An active-site cysteine, the sulfur carrier of the bacterial thiosulfate sulfurtransferase GlpE, marks the site this antibody Fv is designed against.

Target sequence: MDQYSCISTAQALELLKKDATVADIRDQQSFVAGHMPHAVNVNNDNLHQFMQDADMDKPLLVCCYHGISSQSAAQFLVQQGFDEVYSVNGGFEAWRVDFPDQCEK

Starting Fv: VH: QVQLQESGAGLVKPSETLSLTCGVAGGSIRDLPWSWIRQPPGKGLEWIGEITEIVLSLYNPSLKSRVTISVDTSKSQFSLKLSSVTAADTAVYYCARPDPSIDNANIFGYWGQGTLVTVSS VL: DIQMTQSPSILSASVGDRVTITCRASQSISNKLAWYQQKPGKAPTLVIYDTSKLQSGVPSRFSGTESGTEFTLTISSLQPDDFATYYCQQYLIYPVTFGQGTKLEIK

Backbone model:
């Protein structure tokens, strides 16, 4: 049965080493101020294009502000055909604290 | 303490658009999914959809073509528009969100009081 | 969509009785099952999540179990405050879906 998993920021870092895709679902202002490496800012305006462009066989990390909202998005994306989907516990706020040198602008 | 309050017209004519607003007090609207759920009189509950992180909406496929959920952060409100209504859309409409102390966004710990919308010609 | 089927539709009981309400999922939902209580004219309130975990503030007379795709809500000693309609909800598969309800009435 396909479903998403919740993972720690440390586990997310390991997946990034394996070429994971990151969907960041925060608003644009928050995304521009800092995001995880290789993140795509996903919203209602680009969701369809994101799914068209994405490699659905690659691990997908979903990042929000505190790790709650990303669970709903992760569940949706698994059902759209992504093979491996993860919600990042604590969101970008936890990532920024745990890995301050692993943030992009 | 978070408080949710639905508002909008209680009577809508067939083929028109149902429009509701949920006011949010005592908490941030940004960080959690915010749902609309409805209950036809004497019947069970139906999840309509949600908006999360203010920019991403997810809808029940059975209603997707007719539903828009959006946020106004300056007013701490989120809204529901349901187009082309029929009598089957008569229901009590609730706004709801998860309890952040539970590690699952798809369980509804906080609800508004609900508002009846009647679709009648 | 996952269909949730509750039984019975109506249950009559007396204060002090042990009561059970059943919810069956149309396919496996793991442990992703919640129970809600709703009193007339009020919004639902969360009672149990993840099949067996009590929401904060819910009395310990409430419990939940599962066997396969069948889920049971039990009230071990019914109190006057427990007469209400109960709904189950699955949250494994999008869209989340609810059972049709079981009305628990005073005998």
């Amino acid at each position: 049965m396909d479903q998403y998993s919740c993972i720690s920021t440390a586990q997310a870092l390991e997946l990034l080493k394996k070429d994971a895709t990151v969907a960041d679902i925060r608003d644009q202002q928050s995304f521009v101020a800092g995001h995880m490496p290789h993140a795509v800012n996903v919203n209602n305006d680009n969701l369809h294009q994101f799914m068209q462009d994405a490699d659905m066989d690659k691990p997908l990390l979903v990042c929000c502000y505190h790790g709650i909202s990303s669970q709903s998005a992760a569940q949706f994306l698994v059902q759209q055909g992504f093979d491996e989907v993860y919600s990042v516990n604590g969101g970008f706020e936890a990532w920024r604290v745990d890995f301050p040198d692993q943030c992009e602008k | 303490q978070v408080q949710l309050q639905e508002s909008g017209a209680g009577l809508v004519k067939p083929s028109e658009t149902l429009s509701l607003t949920c006011g949010v007090a005592g908490g941030s609207i940004r960080d959690l999914p915010w749902s609309w759920i409805r209950q036809p009189p004497g019947k069970g509950l139906e999840w309509i959809g949600e908006i999360t992180e203010i920019v991403l909406s997810l809808y029940n496929p059975s209603l997707k073509s007719r539903v828009t959920i959006s946020v106004d952060t300056s007013k701490s409100q989120f809204s529901l528009k349901l187009s082309s209504v029929t009598a089957a859309d008569t229901a009590v409409y609730y706004c709801a969100r998860p309890d952040p102390s539970i590690d699952n966004a798809n369980i509804f710990g906080y609800w508004g009081q609900g508002t009846l919308v009647t679709v009648s010609s | 969509d996952i269909q949730m089927t509750q039984s019975p539709s109506i249950l009559s009981a007396s204060v002090g009785d042990r009561v059970t309400i059943t919810c069956r999922a149309s396919q496996s939902i793991s442990n992703k099952l919640a129970w809600y209580q709703q009193k007339p004219g009020k919004a639902p309130t969360l009672v149990i999540y993840d099949t067996s975990k009590l929401q904060s503030g819910v009395p310990s007379r409430f419990s939940g179990t599962e066997s396969g795709t069948e889920f049971t809500l039990t009230i071990s000693s019914l109190q006057p405050d427990d007469f209400a309609t109960y709904y189950c909800q699955q949250y494994l598969i999008y869209p989340v879906t609810f059972g049709q309800g079981t009305k628990l009435e005073i005998k």

Nothing here is measured in a laboratory: structures and outcomes are both computed. Antibody residues carry HC (heavy chain) or LC (light chain), unprefixed residues are the target's, and numbering is sequential along each chain.

## Mutant 1

The starting design receives HC p.Glu53Trp, HC p.Ala105Leu and LC p.Tyr94Thr. The CDR-H2 glutamate lies against Ile25 and Cys64, hydrogen-bonding Ser69 and the Tyr65 backbone. The CDR-H3 alanine touches Ile68, and the CDR-L3 tyrosine Gln75 and Phe76. According to the prediction, this mutant binds far worse than the start. No reliable pose emerges to explain why.

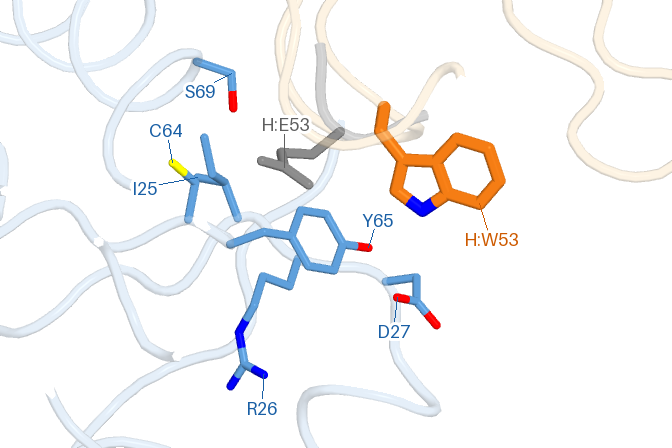
HC p.Glu53Trp, old side chain gray and new orange, with target residues including Ile25, Cys64 and Ser69 in blue. Dashes in these pictures mark polar contacts in a single prediction; only those that persist from model to model count as bonds in the text.

## Mutant 2

HC p.Glu53Lys reverses that glutamate's charge, and HC p.Asp103Leu replaces a hydrogen-bond partner of Gln71. Beside the running best, the computed result is far worse. Lysine bonds to Tyr65 but leaves Ser69, and leucine only grazes Gln71, so lost polar contacts may be responsible.

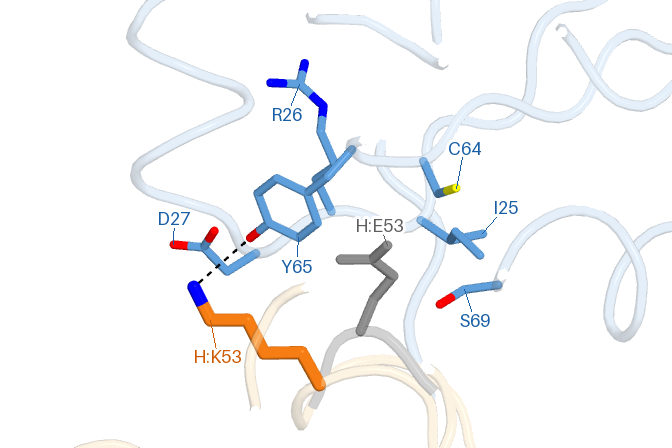
HC p.Glu53Lys with Tyr65 and Ser69.

## Mutant 3

HC p.Arg30Gly, HC p.Ser57Ile and HC p.Ala105Ser alter partners of Asp27, Asn44 and Ile68, respectively. They make for a worse predicted binder. The new serine bonds to Ser72, probably too little to repay the lost Asp27 salt bridge and side-chain bond to Asn44.

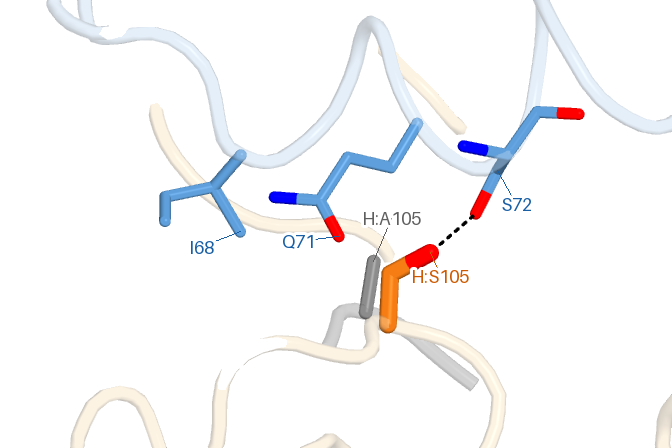
HC p.Ala105Ser with Ile68, Gln71 and Ser72.

## Mutant 4

HC p.Leu56Asp replaces a leucine against Ile25 and Asn43, and LC p.Leu92Ile one against Gln3. The model has this mutant binding far worse than the running best. Isoleucine keeps Gln3, but aspartate turns to Asn44, and the Asp27 salt bridge disappears. A carboxylate presumably cannot replace leucine's hydrophobic contact.

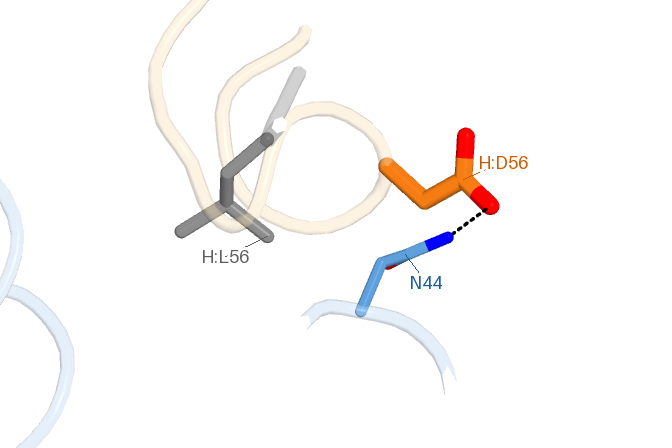
HC p.Leu56Asp with Asn44, the old binder overlaid on the new pose.

## Mutant 5

HC p.Glu53Leu and HC p.Leu56His change neighbours of Ile25, while HC p.Leu58Gln and HC p.Asn106His change neighbours of Ser72. The computed comparison comes out far worse. Without a trustworthy pose, the cause stays open.

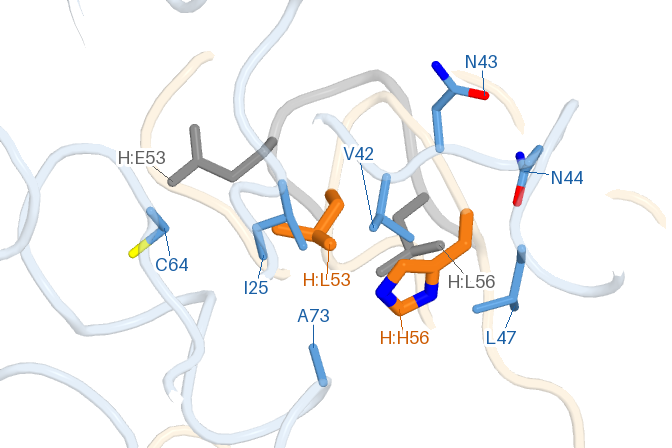
HC p.Glu53Leu and HC p.Leu56His, overlaid on the earlier pose, with Ile25, Asn43 and Cys64.

## Mutant 6

HC p.Asp31Trp, HC p.Glu50His, HC p.Glu53Phe and HC p.Val55Asn replace residues bonded to His66, Ser72, Ser69 and Asn44, respectively. They make for a far worse predicted binder. The pose shifts, phenylalanine merely brushes Ile25, and asparagine lacks valine's backbone bonds to Asn44, suggesting that CDR-H2 is unseated.

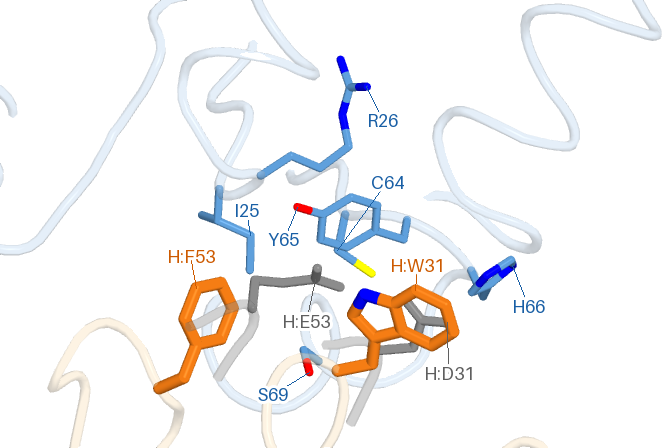
HC p.Asp31Trp and HC p.Glu53Phe with Ile25, Tyr65 and His66.

## Mutant 7

HC p.Thr52Ile replaces a hydrogen-bond partner of Ser69, HC p.Val55Thr a valine against Asp27 and Asn43, and HC p.Ile102Glu a residue without lasting contact. This mutant is predicted to bind better and becomes the running best. Isoleucine covers Ser69 and Ser72, while threonine keeps valine's contacts and bonds to the Ile25 backbone. Adding a hydroxyl without changing shape plausibly helps, though its share is not isolated. The glutamate finds no steady partner.

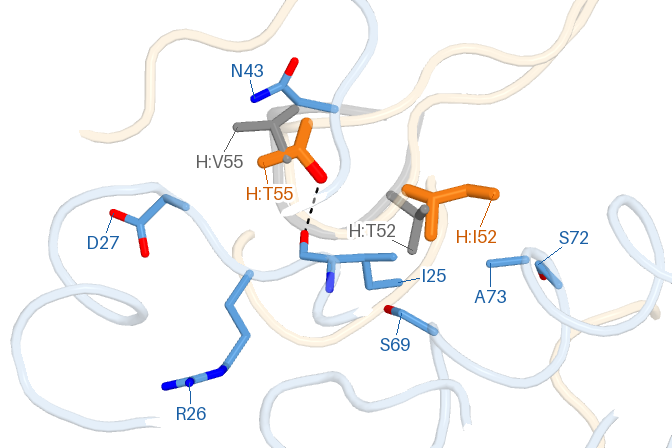
HC p.Val55Thr and HC p.Thr52Ile with Ile25, Ser69 and Ser72.

## Mutant 8

HC p.Ile52Val trims a contact with Ser69 and Ser72, HC p.Glu53His replaces the acid beside Cys64, and LC p.Tyr94Asp the ring against Phe76. Relative to the running best, the calculation reads worse. Histidine keeps the Tyr65 backbone bond, but valine loses Ser72 and aspartate loses Ser72 and Phe76. Thinner packing along this target helix may contribute.

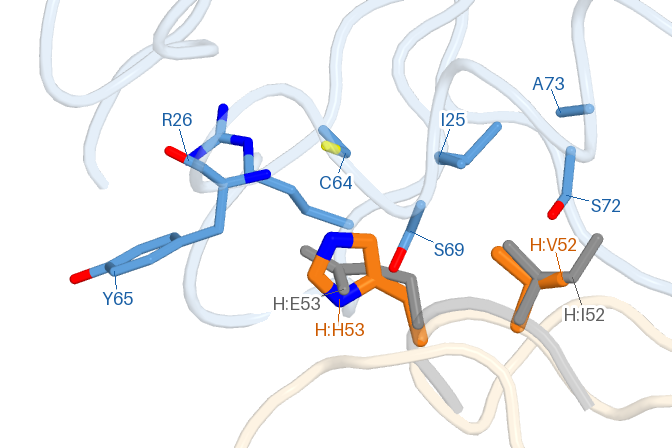
HC p.Glu53His and HC p.Ile52Val with Tyr65, Ser69 and Ser72.

## Mutant 9

HC p.Ala105Pro changes the alanine against Ile68, and LC p.Ile93Asn an isoleucine touching Met1 and Gln79. They make for a better predicted binder, and both carry forward. Proline rests on Gln71 and asparagine retains Gln79. The contacts explain little, although proline may stiffen CDR-H3.

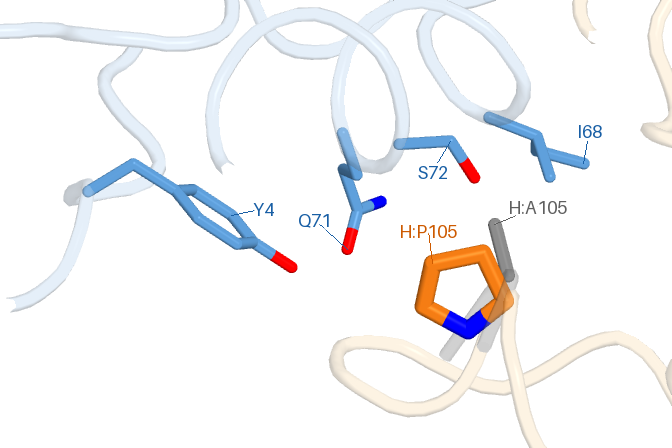
HC p.Ala105Pro with Ile68 and Gln71.

## Mutant 10

HC p.Glu53Arg, HC p.Pro100Arg and LC p.Leu92Arg replace residues that bond to Ser69, skim Ile68 and touch Gln3, respectively. Predicted binding is far worse than for the running best. No dependable pose results, so excess bulk and positive charge are only suspects.

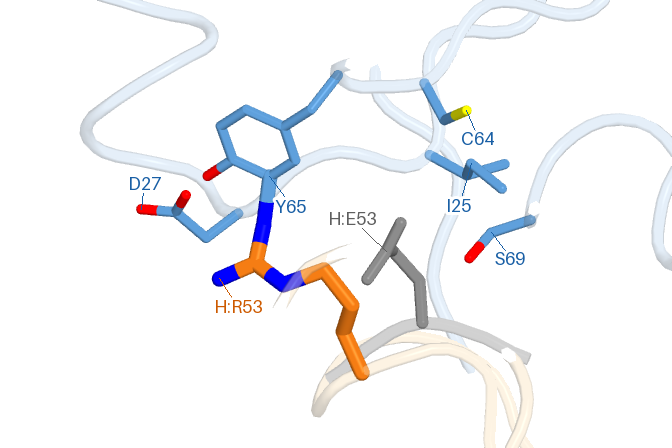
HC p.Glu53Arg with Ile25, Cys64 and Ser69.

## Mutant 11

HC p.Glu50Arg replaces a glutamate just reaching Ser72, and HC p.Asn104Ser an asparagine with no stable partner. The computed verdict is worse. Arginine bonds to Ser72, serine stays unengaged, and HC Asp31 loses Tyr65. These small changes do not clearly explain the decline.

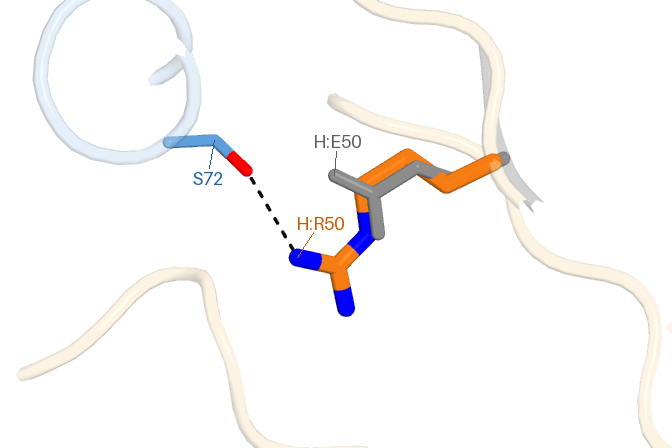
HC p.Glu50Arg with Ser72.

## Mutant 12

HC p.Glu53Ile replaces the acid bonded to Ser69, HC p.Glu102His and HC p.Asp103Thr two acids with little or no contact, and LC p.Leu92Ser the leucine against Gln3. They make for a worse modelled binder. Serine bonds to Gln3, and isoleucine preserves the packing but not the Ser69 bond. That loss, along with the Asp27 salt bridge, may matter.

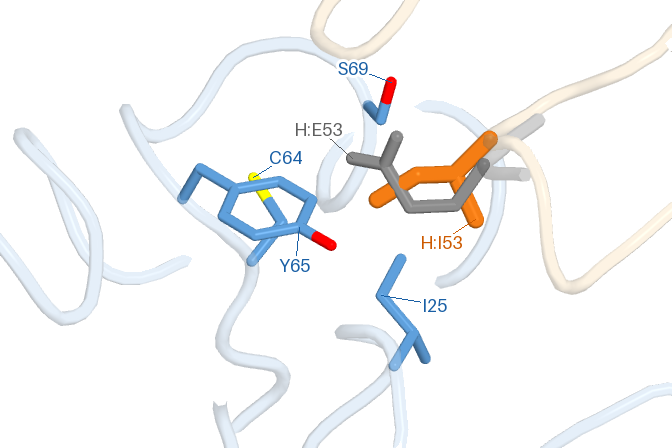
HC p.Glu53Ile with Ile25, Tyr65 and Ser69.

## Mutant 13

HC p.Asp31Lys reverses a charge beside His66, and HC p.Leu56Trp enlarges the leucine against Ile25 and Asn43. According to the prediction, binding is far worse. Lysine keeps His66, and tryptophan reaches Val42, Leu47, Ala73, Phe76 and Leu77, yet hydrogen bonds to Ser69 and Ser72 vanish. The large ring may gain its contacts by displacing neighbours.

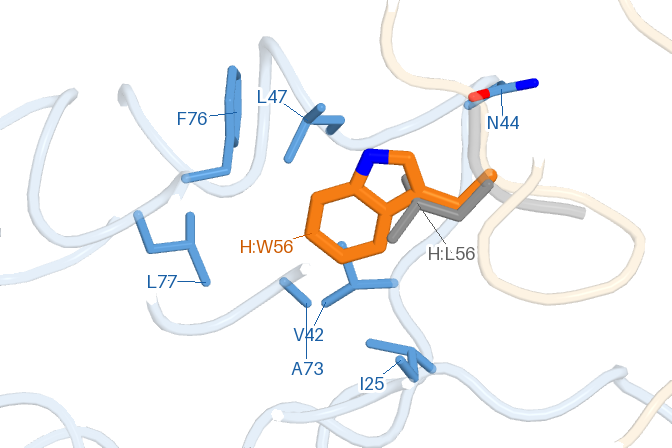
HC p.Leu56Trp with Ile25, Leu47 and Phe76.

## Mutant 14

HC p.Leu32Tyr and HC p.Leu56Ile replace leucines against Ile68 and Ile25, respectively. HC p.Pro33Ala and HC p.Asp103Gly change residues that only skim the target, near Ser69 and Gln71. The computed comparison comes out better, and all four join the running best. Tyrosine and isoleucine preserve the packing, glycine's backbone bonds to Gln71, and HC Pro105 gains Ser72. Glycine's flexibility may let CDR-H3 settle closer.

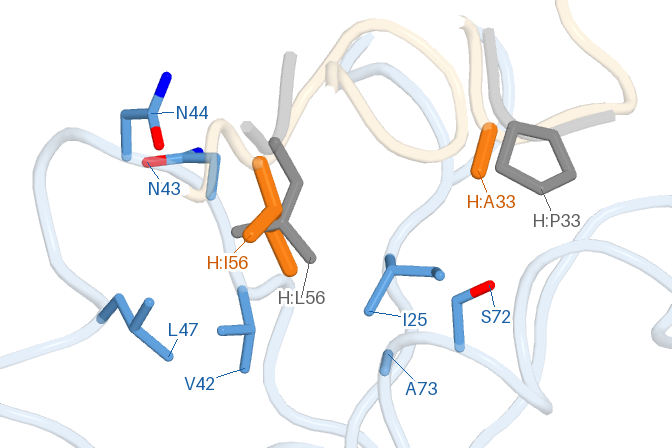
HC p.Leu56Ile and HC p.Pro33Ala with Ile25, Asn43 and Ser72.

## Mutant 15

HC p.Glu53Phe and HC p.Thr55Ile replace side chains bonded to Ser69 and the Ile25 backbone, while LC p.Asn93Arg and LC p.Tyr94Lys change those against Gln79 and Phe76. They make for a worse predicted binder. The LC replacements keep those partners, but both HC bonds and the Asp27 salt bridge go, which probably accounts for the drop.

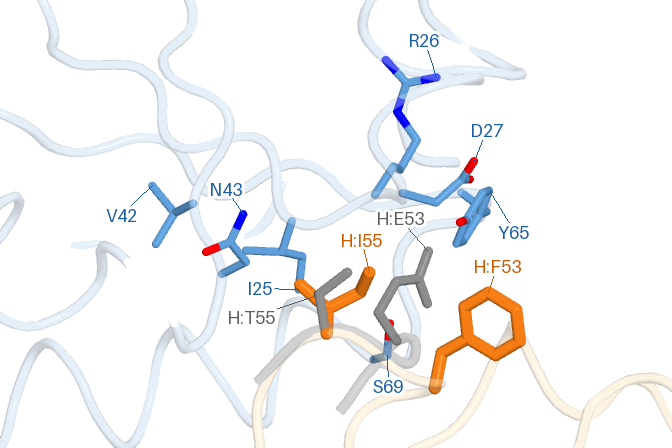
HC p.Thr55Ile and HC p.Glu53Phe with Ile25, Asp27 and Tyr65.

## Mutant 16

HC p.Glu53Asp shortens the acid bonded to Ser69 and the Tyr65 backbone, and LC p.Tyr91Gly removes a ring without persistent target contact. This mutant is predicted to bind better and becomes the running best. Aspartate keeps the Ser69 bond, HC Arg30 bonds to Tyr65, and HC Pro100 meets Ile68 and Gln71. Either size reduction could allow a closer fit.

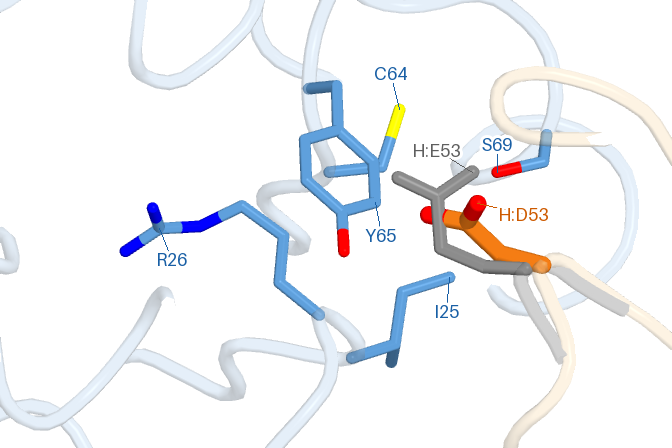
HC p.Glu53Asp with Ile25, Tyr65 and Ser69.

## Mutant 17

HC p.Asp31Tyr replaces a hydrogen-bond partner of His66, and HC p.Gly103Lys a glycine whose backbone now bonds to Tyr4. The computed result is about equivalent, so the running best stands. Tyrosine lies against Tyr65 and His66, and lysine touches Gln3. New packing perhaps offsets the lost bonds.

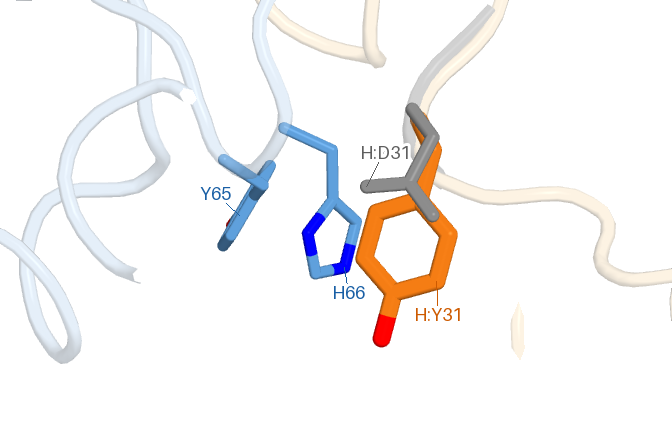
HC p.Asp31Tyr with Tyr65 and His66.

## Mutant 18

HC p.Asp31Glu, HC p.Tyr32Gln, HC p.Asp53Asn and HC p.Ser57Glu change partners of His66, Ile68, Ser69 and Asn44, respectively. They make for a worse predicted binder. The side-chain bonds to His66 and Ser69 survive, but the one to Asn44 goes, and glutamine scarcely reaches Ile68. These losses, or neutralising HC Asp53, could be responsible.

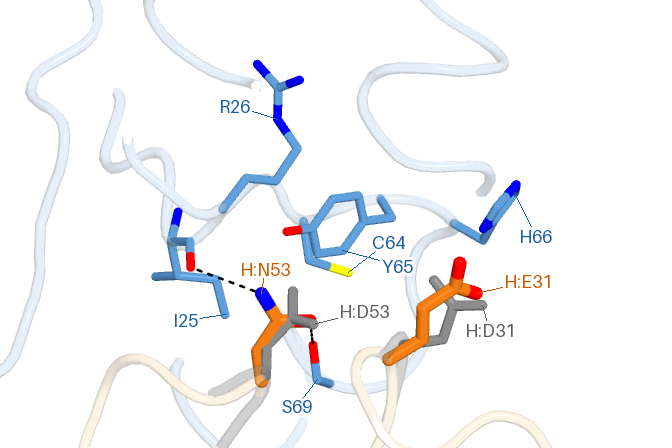
HC p.Asp53Asn and HC p.Asp31Glu with Ile25, His66 and Ser69.

## What GlpE wants from a binder

The overall best is mutant 16, which inherits the substitutions of mutants 7, 9 and 14. It is predicted to bind far better than the start, with a confidently modelled interface.

Final Fv: VH: QVQLQESGAGLVKPSETLSLTCGVAGGSIRDYAWSWIRQPPGKGLEWIGEIIDITISLYNPSLKSRVTISVDTSKSQFSLKLSSVTAADTAVYYCARPDPSEGNPNIFGYWGQGTLVTVSS VL: DIQMTQSPSILSASVGDRVTITCRASQSISNKLAWYQQKPGKAPTLVIYDTSKLQSGVPSRFSGTESGTEFTLTISSLQPDDFATYYCQQGLNYPVTFGQGTKLEIK

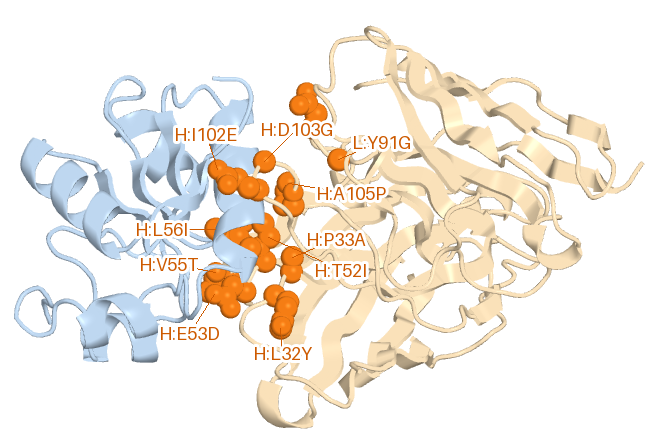
The final complex, target pale blue and binder pale orange, with side chains that differ from the start as orange spheres.

Because substitutions always come in groups, preferences at single positions are inferences. The predictions favor an interface centred on CDR-H2: an acid at HC 53 bonded to Ser69, threonine at HC 55 bonded to the Ile25 backbone, serine at HC 57 for Asn44, and medium aliphatic side chains at HC 52 and HC 56.

Around that core, they favor HC Arg30 paired with Asp27, a large hydrophobic or aromatic residue at HC 32 against Ile68, and LC Tyr94 against Gln75 and Phe76. HC Gly103 and HC Pro105 appear to suit the surface around Tyr4 and Gln71, while HC 31 accommodates aspartate or tyrosine beside His66.

The predictions most consistently disfavor losing the acid at HC 53, since every mutant without it fares worse. They also argue against aspartate or tryptophan at HC 56, and against extra packing that comes at the expense of the hydrogen bonds around Ser69.